# Editing a minibinder against Ran guanine nucleotide release factor

The target is Ran guanine nucleotide release factor from Dictyostelium, or possibly one domain of it, and the binder is a 64-residue miniprotein.

Target sequence: MTSNFVKRPLYGGAIEISIPERFRDITQFRQVPDHQEVFVDEKSDQSFIVELNEKQSVVDDQAILFHYENLTEELELPKEKSVVLNQRKLTNDELPNFPNNPKYILLAQQKVAKFKESAENTVNLYMLLVRLEKQNTDILIILNDTIEISPASSSKNAQTQTNQSEVEALFLNSIKSFKINDYSLFQNN

Starting binder sequence: MRKTRIIFVYRLVLRYFDDEEEFERWLRSRPSILSFRRDGRKVKVETRYGLRIYPVYESEEDLR

The predicted pose of the binder on its target:
Amino acid sequence: MTSNFVKRPLYGGAIEISIPERFRDITQFRQVPDHQEVFVDEKSDQSFIVELNEKQSVVDDQAILFHYENLTEELELPKEKSVVLNQRKLTNDELPNFPNNPKYILLAQQKVAKFKESAENTVNLYMLLVRLEKQNTDILIILNDTIEISPASSSKNAQTQTNQSEVEALFLNSIKSFKINDYSLFQNN
Amino acid sequence: MRKTRIIFVYRLVLRYFDDEEEFERWLRSRPSILSFRRDGRKVKVETRYGLRIYPVYESEEDLR
């Protein structure tokens, strides 16, 4: 199915990113934490999240794994329920609006139970990290791609690999459009 | 049965607590949380990543 990308103004327009139109701003349904902008597609059970975080005291090449591990800690996700599948530095062509910033991508797979239930879903998580030294900020952009596990069906695994390639391309296309329009967003703490 | 408070956390994960004491104990157990203060339907949280405001709901009807 072809995805139509639309430009979304975030944080009052200080940030913009193009994501598939099927993702809807969740604030129509519930409040979100003030450091996040959150979009969901309920039909596919996917979510797209932009987070603004104070820059962490970790060397650049270790920073995306540091952020991922903190995220798994926040989720109370045991180490055996998470695997990092790939991590690497992004090229300037992949994130053209940030040629002079450290920038990284990570792909992980998680097995996440619903709260207080034993049933688990598999989630493919795509993470972008961009480090803004001058603004003392680590920006995370996260796409969650929820996949249900059927222990009895190997065909689900084949669909996951096909969907993973398509979802990764979607994520790369979205982050390519990521742009900061107003750096004063980061001035006041 | 055991739905007293809901905190809206990353990636739309909703967490449920039976009472204020359980909620505060959970918050204190977070490695990233340094301090917090409840303010009505919100909790202001000092974290290692900066100050954050999380929504808190006292019933599922309040989520709408």

The site on the target includes a stretch from I26 to V40, strand residues such as I49, E51, N53 and E54, and a helix running through N70, L71, E73, E74 and L75, with E76 just beyond it. It mixes acidic, neutral polar and hydrophobic side chains.

Every structure here is a computer prediction, and the effect of each edit is inferred from those predictions without any measurement. Each design is compared with its parent, the best design up to that point.

## The binder's first strand and the loop around position 49

Q: What happens when the starting binder receives F to G at position 8 and G to Y at position 50?

A: The design ranks far worse, and the parent stays. Binder F8, in the first strand, has no stable contact with the target, and binder G50, in a loop, only grazes target E54. The edited binder cannot be placed on the target with confidence, so there are no new contacts to read. Glycine in a strand can loosen a fold, and tyrosine may not fit a turn built around glycine, but either edit could be responsible.

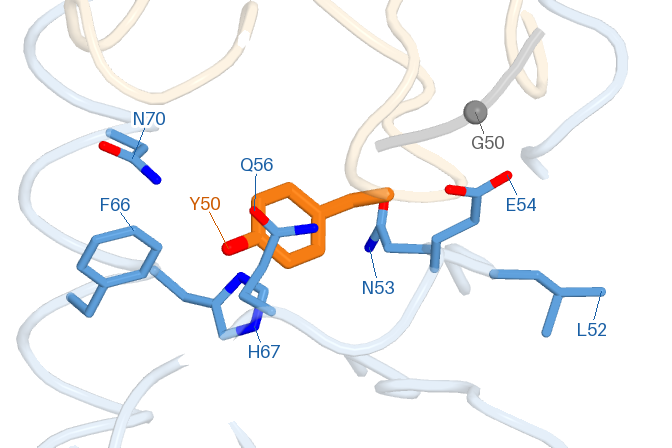
G to Y at position 50, laid onto the parent's pose near target N53, E54, Q56 and N70, with the old side chain gray, the new one orange and target residues blue. Only one of the repeated predictions is pictured each time, with dashes for its possible hydrogen bonds; the text follows the consensus of the predictions, so the two can differ.

Q: How does the binder fare with V to F at position 9 and Y to L at position 49?

A: It is predicted to bind better and becomes the parent. Binder V9 makes no lasting target contact, whereas the larger F9 reaches from the first strand to target I26 and R30. In the loop, L49 keeps the tyrosine's packing against target N53 and Q56 and its backbone hydrogen bonding with target E54, but gives up its packing and hydrogen bond with target N70. Binder P55 also loses touch with target V32. The added packing at position 9 is a plausible source of the gain, though the two edits are not separated.

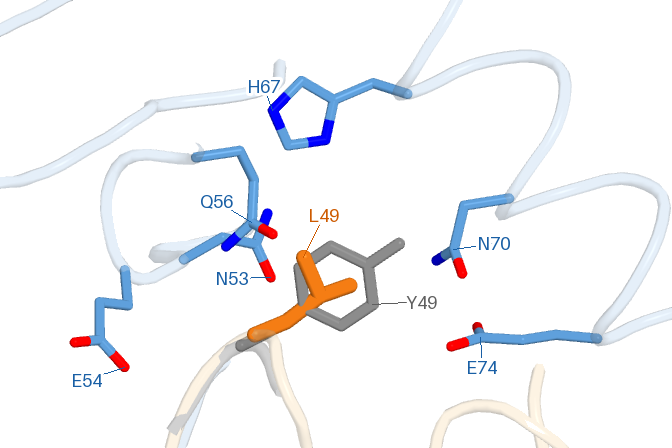
Y to L at position 49, with target N53, E54, Q56 and N70.

Q: What follows from F to I at position 9?

A: Predicted binding is essentially unchanged, so F9 stays. The isoleucine still rests against target R30 but does not reach target I26. Elsewhere, binder R11 picks up packing with target L75, and binder S32 a hydrogen bond to target E74. An aromatic ring appears unnecessary here, since a branched hydrophobic side chain serves about as well.

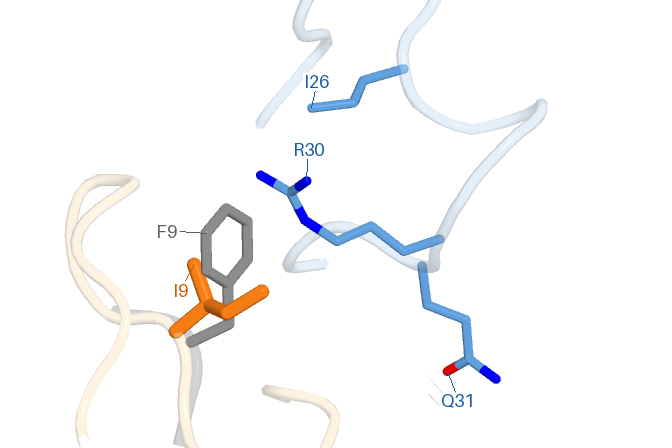
F to I at position 9, with target I26, R30 and Q31.

## Opposite target E76 and H35

Q: What is the effect of R to P at position 30 of the binder?

A: The design is predicted to bind worse and is set aside. The binder's R30 sits in a loop, where it lies against target E76 and forms a salt bridge with it. Proline holds no stable contact, and the neighbouring binder P31 loses its packing with target E73, although binder P55 regains target V32. The likely cost is the loss of a long, positive side chain facing an acidic patch. Proline may also constrain the loop.

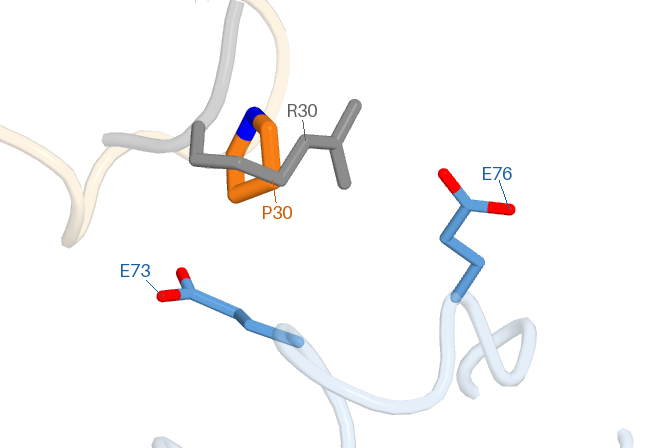
R to P at binder position 30, with target E73 and E76.

Q: How does R to L at position 52 turn out?

A: Predicted binding is greatly reduced, and the parent is kept. Binder R52, in the fifth strand, hydrogen bonds to target H35 and N53 and packs against H35. With leucine, the prediction finds no reliable placement for the binder. Leucine is shorter and has no side-chain hydrogen bond donors, which suggests that the arginine's reach and polar tip help fix the binder in place.

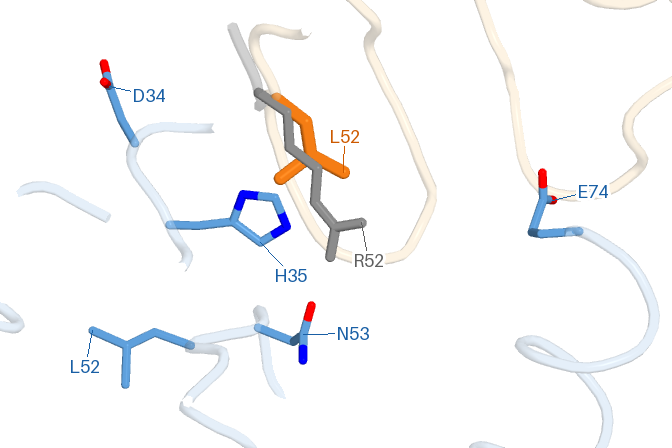
R to L at position 52, with target D34, H35 and N53.

Q: What about L to Y at position 49 together with R to F at position 52?

A: This design ranks worse, and neither edit is kept. Y49 restores the packing and hydrogen bond with target N70, while F52 still lies against target H35 but cannot hydrogen bond to H35 or N53. Binder Y10 and S32 gain hydrogen bonds to target E74, binder R11 loses its salt bridge to that residue, and binder F9 leaves target R30.

Phenylalanine's packing may help explain why this design holds a pose when the leucine version does not. Both lack the arginine's hydrogen bonds, but the return to Y49 could share the blame here.

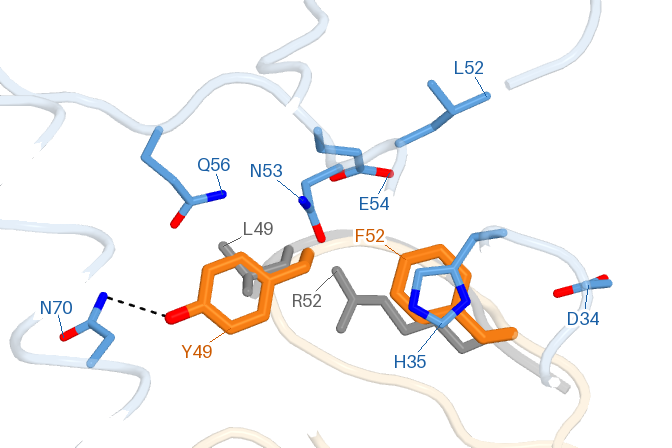
L to Y at position 49 and R to F at position 52, with target H35, N53, E54, Q56 and N70.

## The binder's first two strands and its tail

Q: What does Y to F at position 16 do?

A: The design ranks about level with the parent, which stays. Binder Y16, in the second strand, touches target F115 in the starting complex, but in the current parent it has no consistent target contact. F16 has none either, so the missing hydroxyl has no evident role in the interface.

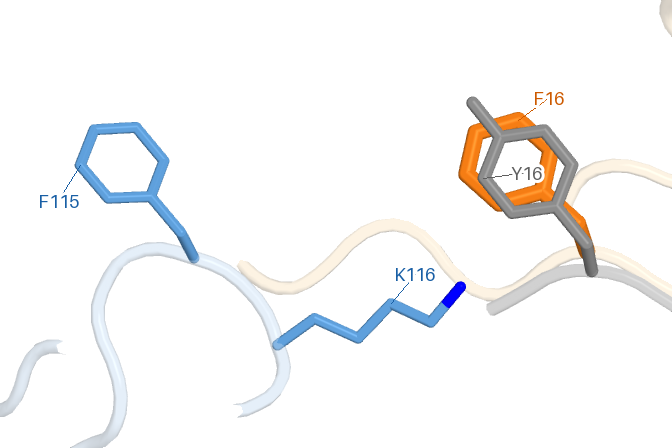
Y to F at position 16, with target F115 and K116.

Q: What comes of R to Y at position 11 combined with L to Y at position 63?

A: Predicted binding barely moves, and the edits are dropped. Binder R11, in the loop after the first strand, forms salt bridges with target E51 and E74 and packs against E74. Y11 trades these for packing with target L71 and L75. In the tail, binder L63 only brushes target F29 and R30, whereas Y63 settles against that arginine. Binder F9 and P55 also gain target P33 and V32, respectively. New packing may offset the lost charge pairs, though each edit's share is unknown.

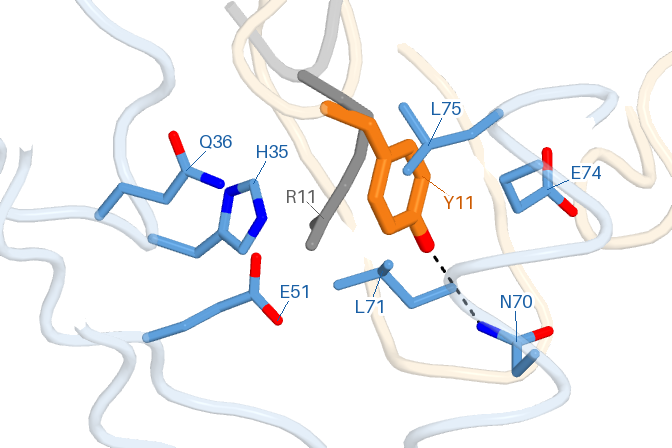
R to Y at position 11, with target E51, L71, E74 and L75.

Q: How does the binder respond to Y to N at position 10?

A: Predicted binding is greatly improved, and this design becomes the parent. Binder Y10, in the first strand, makes only glancing contact with target E74. The smaller N10 hydrogen bonds to target Q36, a natural pairing because both side-chain amides can donate and accept.

Nearby, binder L12 gains packing with target V40, and binder R15 a hydrogen bond to the backbone of target L75. Binder P55 regains target V32, while binder R11 stops packing against target E74 but keeps the salt bridge. Replacing a bulky, little-used ring with a short polar group probably lets this part of the binder seat better.

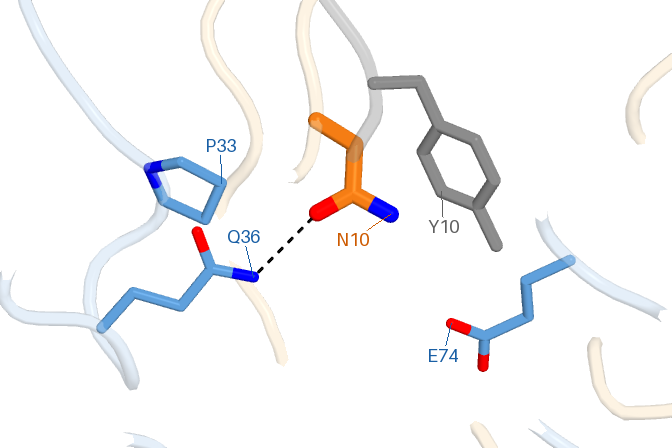
Y to N at position 10, with target P33, Q36 and E74.

## Opposite the target's glutamates

Q: What happens with R to L at position 30 of the binder?

A: The design is predicted to bind far worse, so the arginine stays. In this parent, binder R30 forms salt bridges with target E73 and E76 and packs against E76. Leucine only skims target E73 and E74, and binder R11 gains packing with target I49. Leucine lacks proline's backbone restrictions, so the two results together point to the lost charge and reach as the common cause.

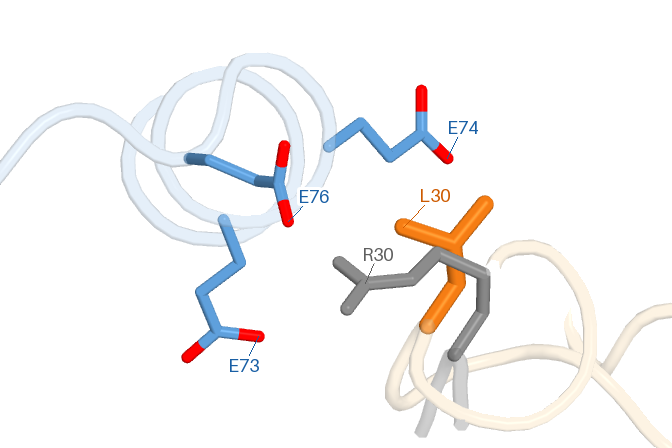
R to L at binder position 30, with target E73, E74 and E76.

Q: What is the result of R to D at position 11?

A: It ranks far worse and is not carried forward. Binder R11 pairs with target E51 and E74 and packs against target L71, while D11 scarcely reaches target I49. Its neighbours suffer too: binder N10 loses its hydrogen bond to target Q36, and binder L12 loses target V38. Aspartate brings a negative charge toward glutamates and is too short to supply the packing that tyrosine offers, which probably explains why it fares so differently.

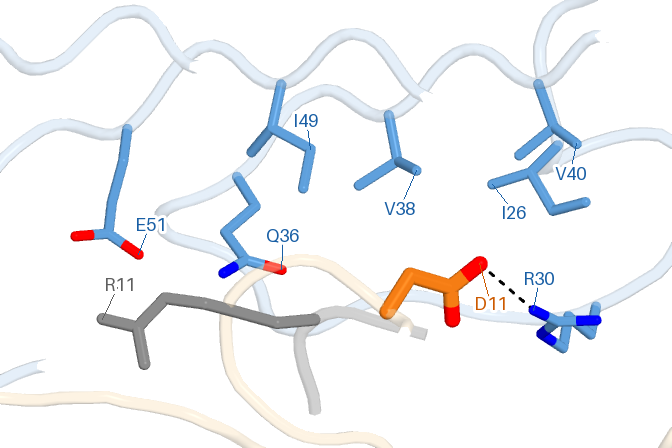
R to D at position 11, with target Q36, V38, I49 and E51.

## Around the interface, from target Q31 to E76

Q: What does K to R at position 42 change?

A: Predicted binding is about the same, and the parent stands. Binder K42, in the fourth strand, is only marginally in touch with target Q31, and R42 forms no lasting contact. The edit preserves the charge at a position that seems to contribute little.

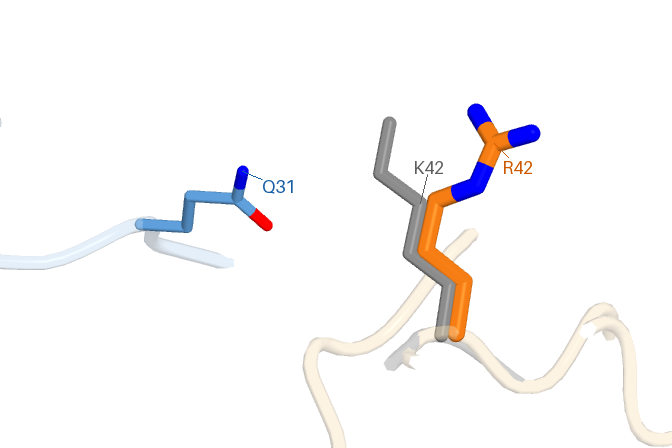
K to R at position 42, with target Q31.

Q: How does R to Y at position 11 fare alongside L to N at position 49?

A: The design is predicted to bind worse, and both edits are discarded. Y11 loses the arginine's salt bridges but hydrogen bonds to target E51 and packs against target E51, L71, E74 and L75. N49 keeps the backbone pairing with target E54 and the packing with target N53, and replaces packing against target Q56 with a hydrogen bond. Binder N10 adds a hydrogen bond to target E74.

The contacts alone do not explain the decline. Y11 is tolerated in an earlier design, but with a different parent and partner edit, so N49 cannot be singled out.

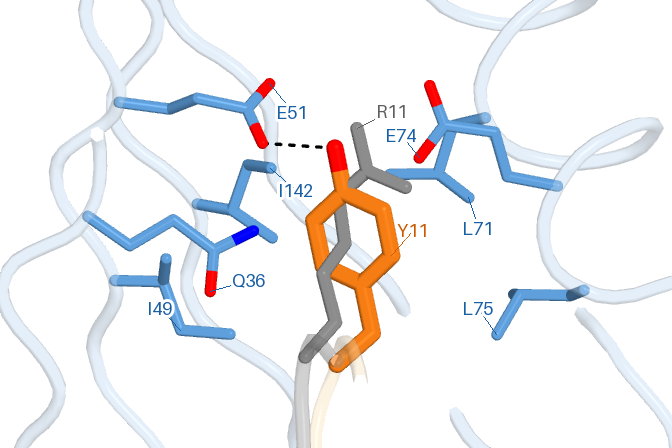
R to Y at position 11, with target E51, L71, E74 and L75.

Q: What follows from L to D at position 63?

A: The ranking is essentially unchanged, and L63 stays. This tail residue only brushes target F29 and R30, and aspartate makes no persistent contact. Binder F9 gains packing with target I26 and V32, and binder R11 with target I49, without a clear benefit. Tolerance of such different side chains suggests that position 63 matters little to the interface.

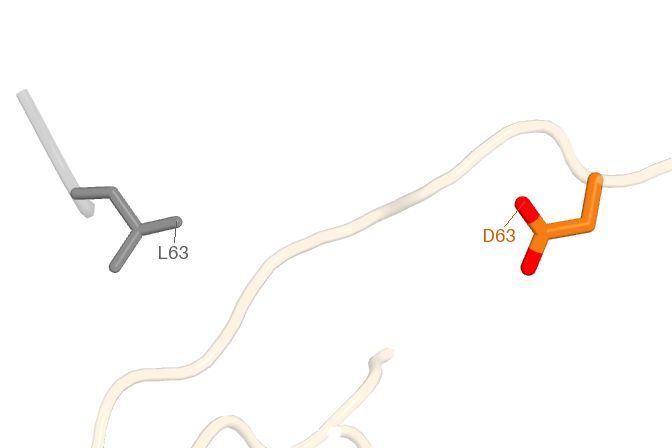
L to D at position 63, with the old binder laid onto the new pose and no target residue close enough to be drawn.

Q: What happens when R to L at position 30 is paired with I to T at position 53?

A: Predicted binding is reduced, and the parent is kept. Binder L30 holds no stable contact, forfeiting the salt bridges to target E73 and E76. In the fifth strand, T53 preserves the isoleucine's backbone hydrogen bonding and packing with target D34, and its hydroxyl adds a hydrogen bond to that aspartate. Binder R52 gains a salt bridge to target E74. The decline is smaller than with L30 alone, so threonine may partly compensate, but it is not tested with R30 in place.

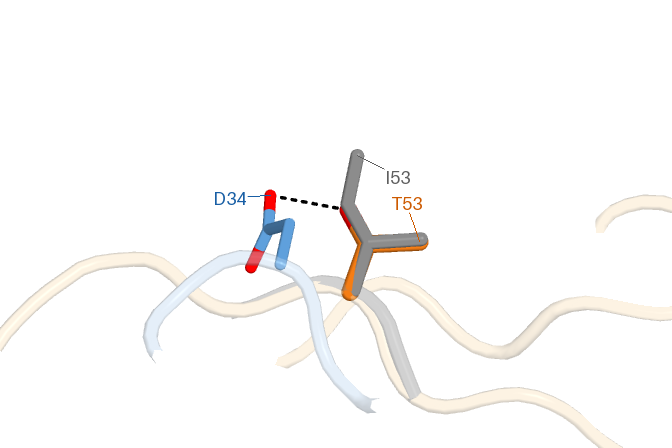
I to T at position 53, with target D34.

## What this target wants from a binder

The best design carries V to F at position 9, Y to N at position 10 and Y to L at position 49. It ranks far better than the starting binder, and its interface is predicted with confidence.

Final binder sequence: MRKTRIIFFNRLVLRYFDDEEEFERWLRSRPSILSFRRDGRKVKVETRLGLRIYPVYESEEDLR

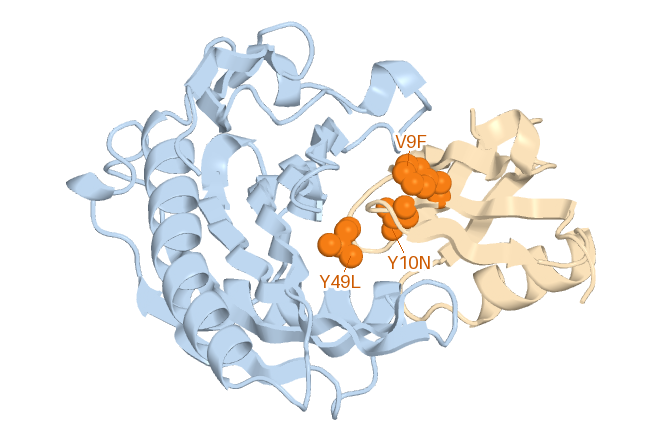
The whole final complex, with the target pale blue, the binder pale orange and the side chains that differ from the start as orange spheres.

The predictions favor long, positive side chains opposite the target's glutamates: binder R30 facing E73 and E76, and binder R11 facing E51 and E74. They also favor binder R52, which hydrogen bonds to target H35 and N53, and a small amide at binder position 10 to meet target Q36. Position 9 accepts phenylalanine or isoleucine against target R30. Leucine suits position 49, whose backbone pairs with target E54, although its contribution is never isolated.

Other contacts come from the starting binder and are largely untested. Binder L12 covers target V38 and V40, binder R15 and W26 engage target E76, and binder I53, Y54, P55 and Y57 run along target Q31 to H35. Positions 16, 42 and 63 appear indifferent to the edits tried.

The predictions argue against aspartate at position 11, leucine or proline at position 30, leucine at position 52, a return to tyrosine at position 10, and glycine at position 8 combined with tyrosine at position 50. At the key arginines, the best a hydrophobic or aromatic replacement achieves is to break even, as Y11 does in one pairing.